Mutations in an antibody Fv designed against a DUF2508 domain-containing protein

The target was a DUF2508 domain-containing protein from Peptostreptococcaceae.

Target sequence: MTYINFFKKEIDEEDQLINELRNAYSDLKSAESFFQSVKDPDLVDYAVFRLEAAKSRYSYFLKKAKESGVKSKSVYSL

Starting Fv, with heavy (HC) and light (LC) chains each numbered sequentially: VH: QVQLLQGGAGLLKPSETLSLTCAVYGGLLMLYAWSWIRQPPGKGLEWIGEILDDVFTNYNPSLESRISISVDTSKNQVFLRVRFVTAADTAVYFCSGPPLHKDYPGVLAIWGQGTMVTVSS VL: DIVMTQSPLSLPVTPGEPASISCRSSQSLLDSDGKNYLVWYLQKPGQAPHLLIYLASKRDSGVPGRFSGSGSGTDFTLKISRVEVEDVGVYYCMQSLDETNTFGQGTKLEIK

In silico complex, binder last:
């Protein structure tokens, strides 16, 4: 029981990290799409800052995933 | 559509370091794997390696000790370095990316024009 | 390393006739997901390679229907039902099963 619960907890933590990485991936694609479509000059700075924030968040979770032993095959499948 | 423009050295002496660039236009460097492939004159294609987001790299085991693949996201460029070159490194070098489908990074749909590199004897 | 072996290495063909190129891998390319991780490329003279077939049998967009890929496991075939002059070049198979990729030696298709 305790051994099984230990494995379940590790799986839950990895799943949470993969979910955070998936969310960061989705946000980055959304920020890129917005940046490419923006036409109002007053929104250009916002679009740039949003894109840079999304890049930073994605990079953070990607590095955390690698540190946790996540393999490149798992990242390819996001 | 994404476009790839290659640059870098053309003529090297033995033991020098080969440095090649692949500039990416029309897309983000992040999110995708980027690959290098080479072809010696009159010979077949040889896969060199790939990089995903400057975090994951996979290299051809026969070259792994001498190569590095890296990115500069601020310049939207992918780089290849090959250390301690010999005449055997004479080839046309291609960059490729993004893959046709994210889940299949080995499906090389978009290729650069190629850069001829000659290592003198 | 997964070794990829193509045959023939040289293939002279008369336009309008069929052509067939074989590719054999040293290990099965059929993954647990039921897919065969085999890719075909064509390198026309003076050009970079371009994608023809992926996952052994799927044509890339814009690839003519006369090209077809088949096979599973270790044995794969690229067929051209009617060769046209524009089909000349070197055909490569490539495995993409593991985290390293391996090309076959290439098959040079020429007009007789």
């Amino acid at each position: 029981m305790t051994y099984i619960n230990f494995f379940k907890k590790e799986i839950d933590e990895e799943d949470q990290l993969i979910n955070e990485l998936r969310n960061a991936y989705s946000d980055l694609k959304s920020a890129e799409s917005f940046f490419q479509s923006v036409k109002d000059p007053d929104l250009v700075d916002y679009a740039v800052f949003r894109l840079e924030a999304a890049k930073s968040r994605y990079s953070y979770f990607l590095k955390k995933a690698k540190e946790s032993g996540v393999k490149s095959k798992s990242v390819y499948s996001l | 559509q994404v476009q790839l423009l290659q640059g870098g050295a053309g003529l090297l002496k033995p033991s020098e370091t080969l440095s090649l660039t692949c500039a990416v236009y029309g897309g983000l460097l992040m999110l995708y794997a980027w690959s290098w492939i080479r072809q010696p004159p009159g010979k077949g294609l040889e896969w060199i390696g790939e990089i995903l987001d400057d975090v994951f790299t996979n290299y051809n085991p026969s070259l792994e000790s001498r190569i590095s693949i890296s990115v500069d996201t601020s310049k939207n460029q992918v780089f290849l370095r090959v250390r301690f070159v010999t005449a055997a490194d004479t080839a046309v070098y291609f960059c490729s990316g993004p893959p046709l489908h994210k889940d299949y990074p080995g499906v090389l749909a978009i290729w650069g024009q190629g850069t001829m590199v000659t290592v003198s004897s | 390393d997964i070794v990829m072996t193509q045959s023939p290495l040289s293939l002279p063909v008369t336009p309008g006739e069929p052509a067939s190129i074989s590719c054999r891998s040293s290990q099965s390319l059929l993954d647990s997901d039921g897919k065969n991780y085999l890719v075909w490329y064509l390198q026309k003279p003076g050009q970079a390679p371009h994608l023809l077939i992926y996952l052994a049998s799927k044509r890339d967009s814009g690839v003519p229907g006369r090209f077809s890929g088949s096979g599973s496991g270790t044995d794969f075939t690229l067929k051209i039902s009617r060769v046209e002059v524009e089909d000349v070049g070197v055909y490569y198979c490539m495995q993409s099963l593991d985290e390293t990729n391996t090309f076959g030696q290439g098959t040079k298709l020429e007009i007789k």

All structures were predicted, and every binding outcome was computed from them rather than measured.

The first variant, HC L52Y, replaced a CDR-H2 leucine that lay against target Val75 and Tyr76. It was predicted to be harmless but no better, and the starting design remained the incumbent. The tyrosine kept both contacts, reached target Leu62 and hydrogen-bonded to target Tyr58, without evident benefit.

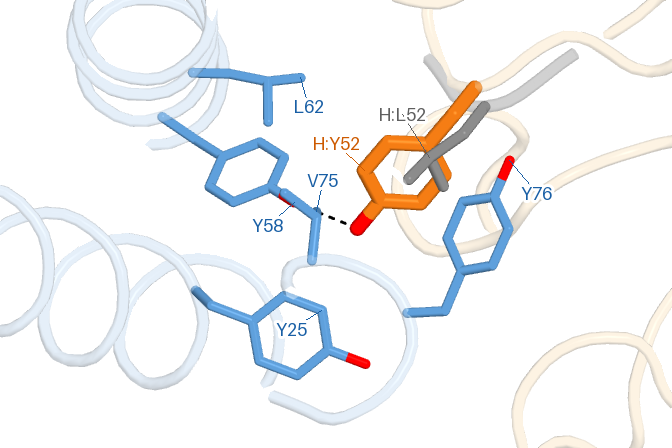
HC L52Y near target Tyr58, Leu62, Val75 and Tyr76, with the old side chain gray, the new one orange and target residues blue. Only one of the repeated predictions is pictured each time, with dashes for its possible hydrogen bonds; the discussion ignores those that don't recur across predictions.

HC F56H exchanged a CDR-H2 phenylalanine that rested on target Leu62, Lys66, Ser72 and Val75. Predicted affinity decreased sharply, and no reliable binding pose emerged. A smaller, more polar ring probably could not cover this largely nonpolar patch.

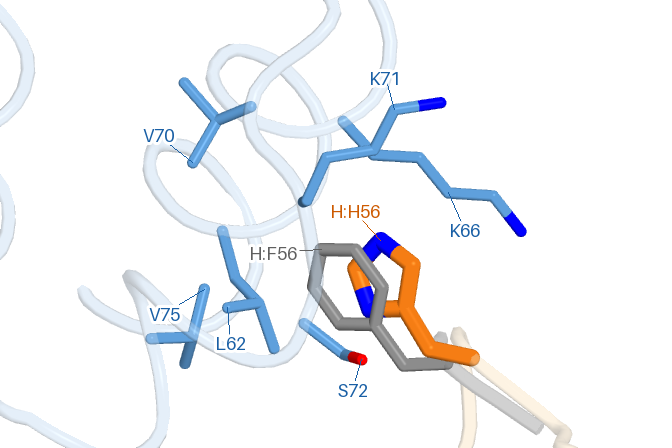
HC F56H, laid onto the earlier design's pose, with target Leu62, Lys66, Ser72 and Val75.

LC L97A shortened a CDR-L3 leucine that only grazed target Lys73. The mutation was predicted to boost binding and was carried forward. The alanine's backbone hydrogen-bonded to Lys73, while HC Leu100 gained contact with target Tyr25 and Tyr76 and a backbone hydrogen bond to Tyr25. Removing bulk may have let the loops settle closer to the target.

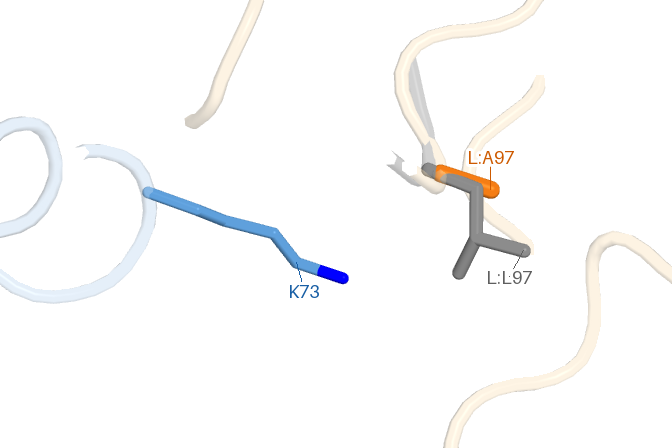
LC L97A beside target Lys73, with the old binder laid onto the new pose.

HC V55I enlarged a valine that touched target Leu62, Lys63 and Lys66 and hydrogen-bonded to Lys66 through its backbone. This variant ranked lower than the incumbent. Isoleucine preserved those interactions, but the bond from HC Leu100 to target Tyr25 disappeared. The local contacts did not explain the decline.

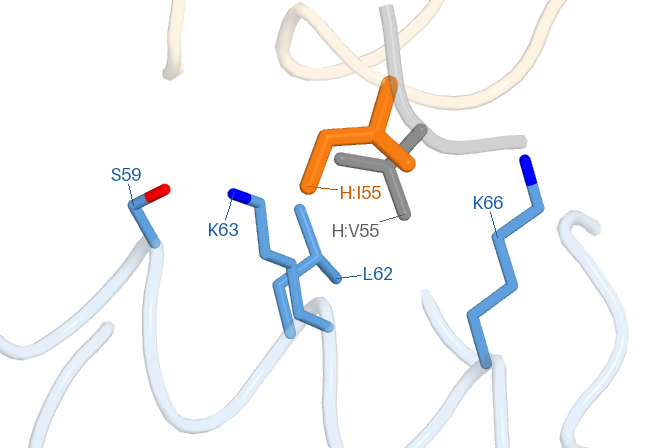
HC V55I with target Ser59, Leu62, Lys63 and Lys66.

In CDR-H3, HC P99S replaced a proline in marginal contact with target Tyr25. Predicted affinity was essentially unchanged, and the proline stayed. Serine merely brushed target Tyr76, so it apparently neither supplied nor removed an important interaction.

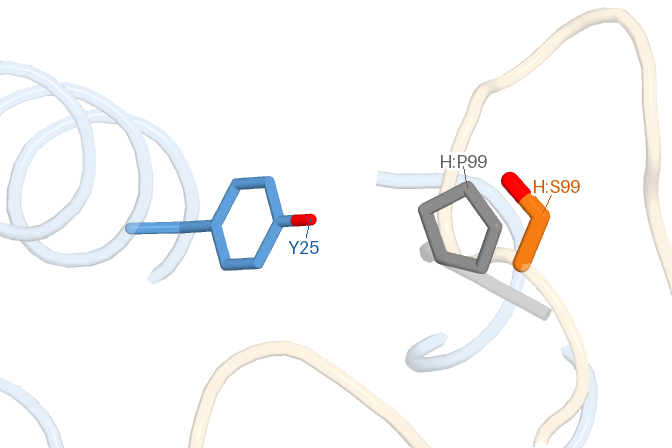
HC P99S near target Tyr25.

LC E99D shortened a CDR-L3 glutamate that hydrogen-bonded to target Ser72. It was predicted to be harmful. Aspartate lost the bond and made only glancing contact with target Lys73. Since the charge was the same, the missing methylene probably left the carboxylate short of its partner.

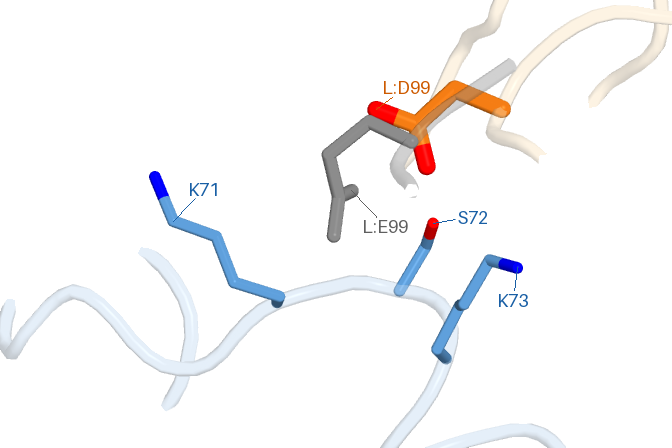
LC E99D with target Lys71, Ser72 and Lys73.

HC L52Y was then tried on the incumbent carrying LC Ala97, in which HC Leu52 contacted target Leu62, Val75 and Tyr76. Here it was predicted to diminish binding. The tyrosine again bonded to target Tyr58 but lost Leu62. HC Met30 gained target Leu28, whereas HC Leu100 parted from target Tyr25 and HC Leu28 lost its backbone bond to target Glu32. The larger ring, tolerated earlier, may have disturbed the fit that accompanied LC Ala97.

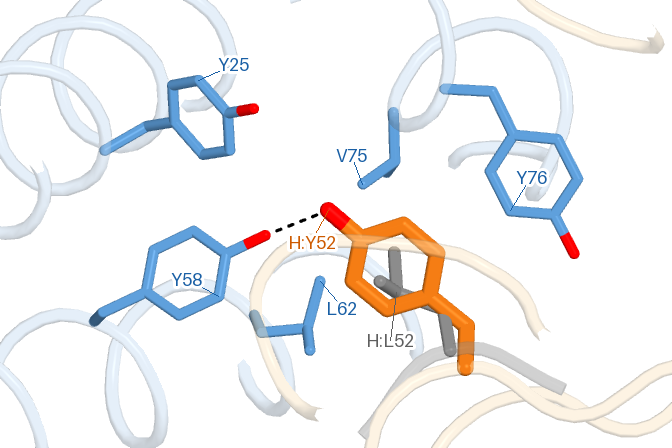
HC L52Y with target Tyr25, Tyr58, Leu62, Val75 and Tyr76.

HC L28T altered a CDR-H1 leucine that leaned on target Leu28, Glu32 and Lys55, with a backbone hydrogen bond to Glu32. Predicted affinity decreased. Only the backbone bond survived, suggesting that threonine was too short and polar to replace the leucine's packing.

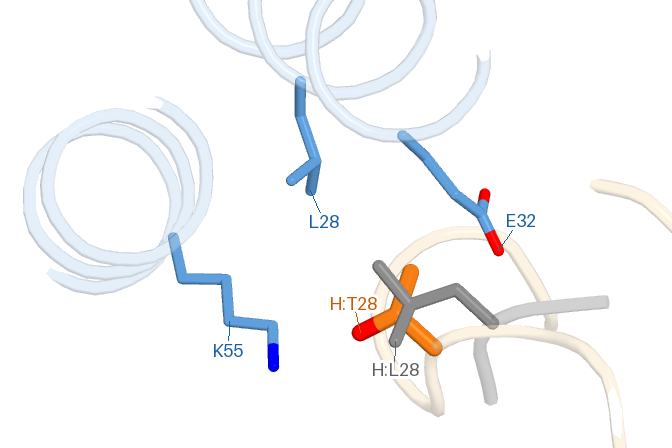
HC L28T with target Leu28, Glu32 and Lys55.

LC E99K reversed the charge of the glutamate bonded to target Ser72. The variant ranked far lower and could not be placed on the target with confidence. Lysine cannot accept a hydrogen bond as a carboxylate does, and the flanking target Lys71 and Lys73 probably repelled it.

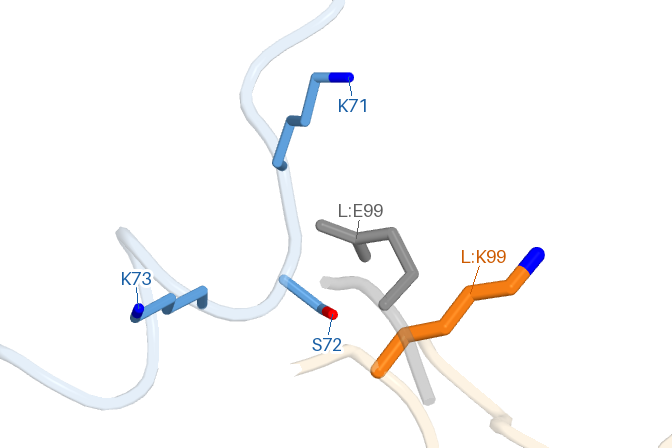
LC E99K with target Lys71, Ser72 and Lys73.

HC D53Q changed a CDR-H2 aspartate that, in the incumbent, lay against target Leu62. It was predicted to be harmless, without gain, and was not retained. Glutamine kept Leu62, touched target Tyr58 and hydrogen-bonded to target Ser59, but HC Met30 lost Tyr58. These changes may have offset one another.

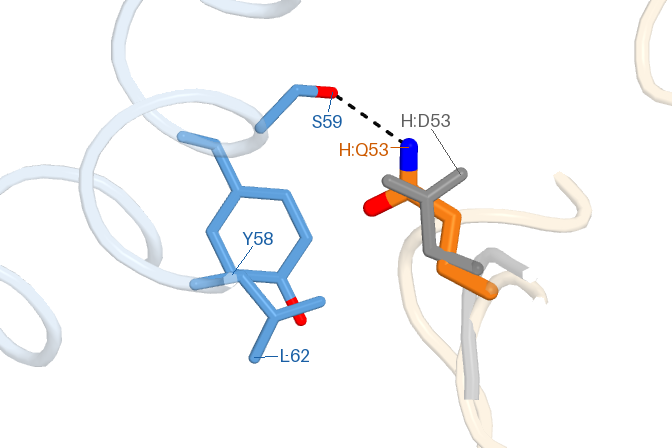
HC D53Q with target Tyr58, Ser59 and Leu62.

LC A97E replaced the alanine whose backbone bonded to target Lys73. The mutation was predicted to be harmful. Glutamate formed no salt bridge and scarcely reached the lysine. HC Leu28 lost its target contacts, although HC Met30 gained target Leu28, and HC Leu31 and Asp53 engaged target Tyr58. Since both leucine and glutamate trailed alanine, small size seemed to matter more here than complementary charge.

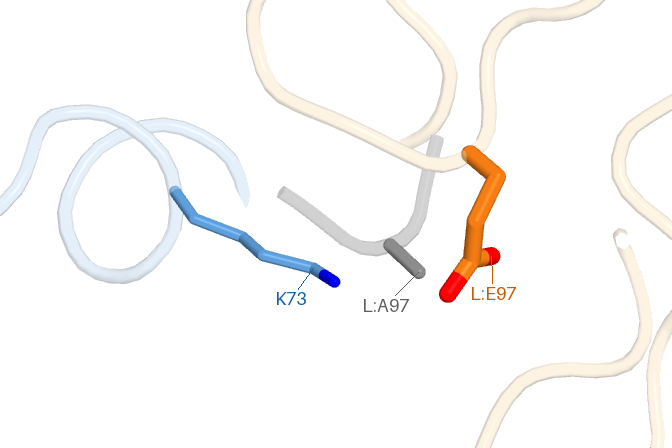
LC A97E beside target Lys73.

HC I51V trimmed an isoleucine that made only faint contact with target Tyr76. The variant ranked level with the incumbent, which was kept. Valine was equally peripheral, so the deleted methyl group probably contributed little to the interface.

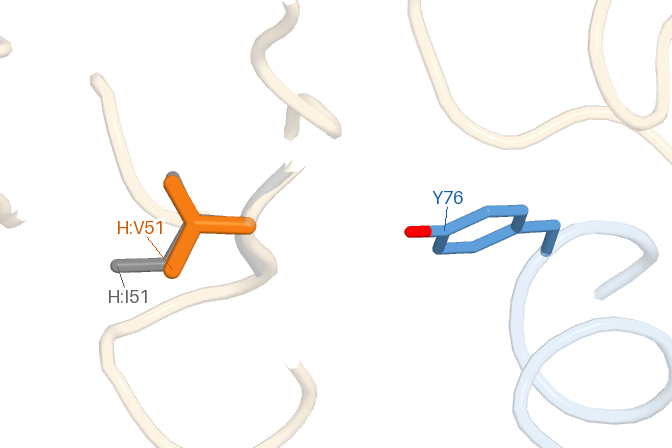
HC I51V near target Tyr76.

HC F56L put an aliphatic side chain in place of the ring covering target Leu62, Lys66, Ser72 and Val75. It was predicted to diminish binding severely, and the model gave no dependable pose. Together with the histidine result, this suggested that neither hydrophobicity nor a ring sufficed alone, and that the site needed phenylalanine's broad nonpolar face.

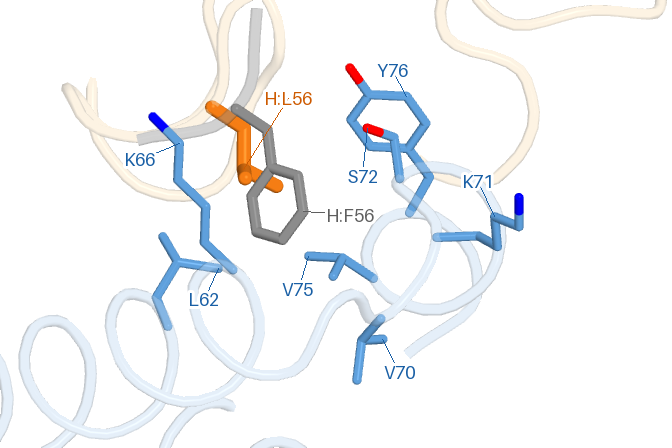
HC F56L with target Leu62, Lys66, Ser72, Val75 and their neighbors.

HC L28K introduced a positive charge at the leucine adjoining target Leu28, Glu32 and Lys55. Predicted affinity decreased steeply, leaving the binding mode uncertain. Although Glu32 offered a possible partner, lysine may have been repelled by Lys55 and, like threonine, was probably a poor substitute for branched hydrocarbon against target Leu28.

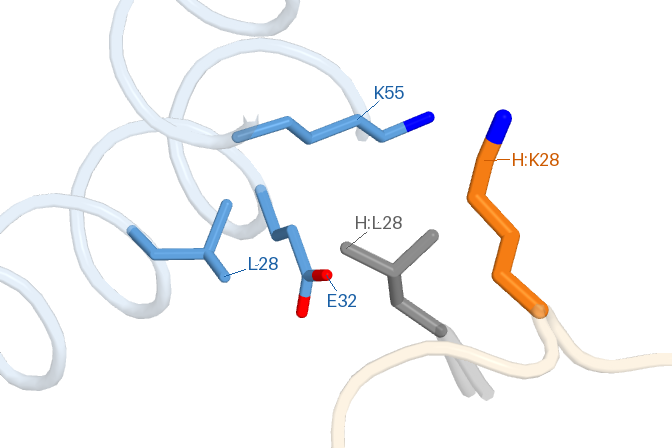
HC L28K with target Leu28, Glu32 and Lys55.

HC P98S replaced a CDR-H3 proline that had no consistent contact with the target. The variant ranked far higher and became the incumbent. Serine made no consistent contact either, and HC Leu100 lost its backbone bond to target Tyr25, so the contacts did not account for the gain. Releasing proline's backbone constraint may have allowed a more favorable loop conformation.

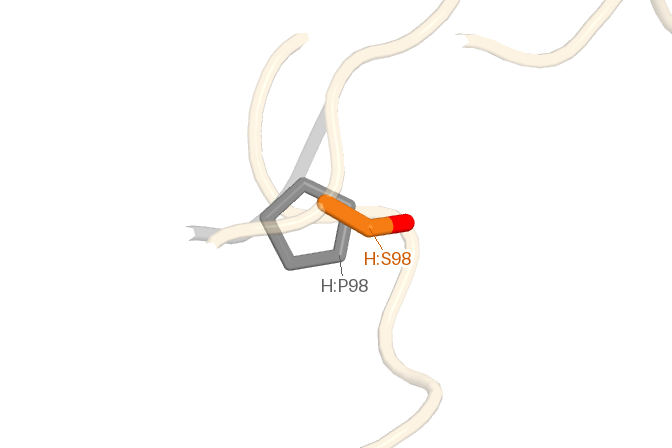
HC P98S, with no target residue close enough to be drawn.

HC P99D changed the adjacent proline, which now just skimmed target Tyr76. It was predicted to be helpful and was adopted. Aspartate hydrogen-bonded to target Tyr25, HC Leu100 paired backbone to backbone with target Ser77 and Leu78, and HC Leu52 shifted from target Leu62 to Ser72. HC Glu50 lost its packing against target Tyr76, and HC His101 its backbone bond to that residue. The carboxylate may have anchored the loop as serine had not, although serine was tested only with HC Pro98 still present.

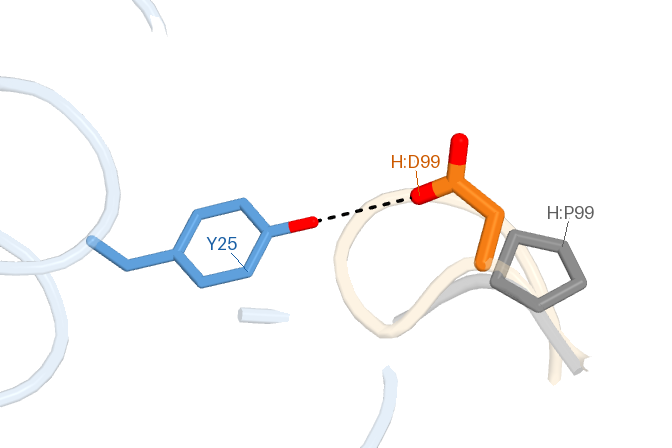
HC P99D beside target Tyr25.

The best design combined LC L97A with HC P98S+P99D. It ranked far higher than the starting design, and its interface was predicted with confidence.

Final sequence: VH: QVQLLQGGAGLLKPSETLSLTCAVYGGLLMLYAWSWIRQPPGKGLEWIGEILDDVFTNYNPSLESRISISVDTSKNQVFLRVRFVTAADTAVYFCSGSDLHKDYPGVLAIWGQGTMVTVSS VL: DIVMTQSPLSLPVTPGEPASISCRSSQSLLDSDGKNYLVWYLQKPGQAPHLLIYLASKRDSGVPGRFSGSGSGTDFTLKISRVEVEDVGVYYCMQSADETNTFGQGTKLEIK

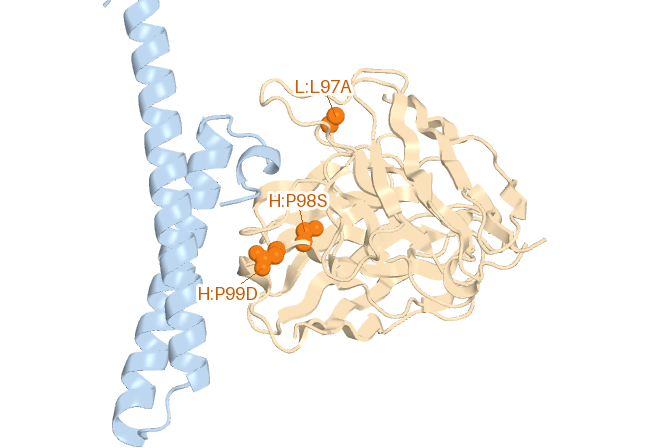
The whole final complex, with the target pale blue, the binder pale orange and side chains that differ from the start as orange spheres.

Overall, the predictions favored nonpolar side chains of particular shapes against the target's helices: phenylalanine at HC 56 over target Leu62, Lys66 and Val75, leucine at HC 28 against target Leu28, and valine rather than isoleucine at HC 55. Near target Lys71, Ser72 and Lys73, they favored the reach and charge of glutamate at LC 99 and a small residue at LC 97. In CDR-H3, they preferred serine to proline at HC 98 and, alongside it, aspartate at HC 99 to bond with target Tyr25. HC Leu31, Glu50 and Leu100 also engaged target Tyr25 or Tyr76 in the final model, but were never varied. HC 51 and 53 each tolerated a modest substitution.

The changes to avoid were lysine at HC 28 or LC 99 and histidine or leucine at HC 56, which carried the largest predicted penalties. Shortening HC 28 or LC 99 and enlarging LC 97 were also disfavored, while tyrosine at HC 52 was at best neutral despite its added hydrogen bond.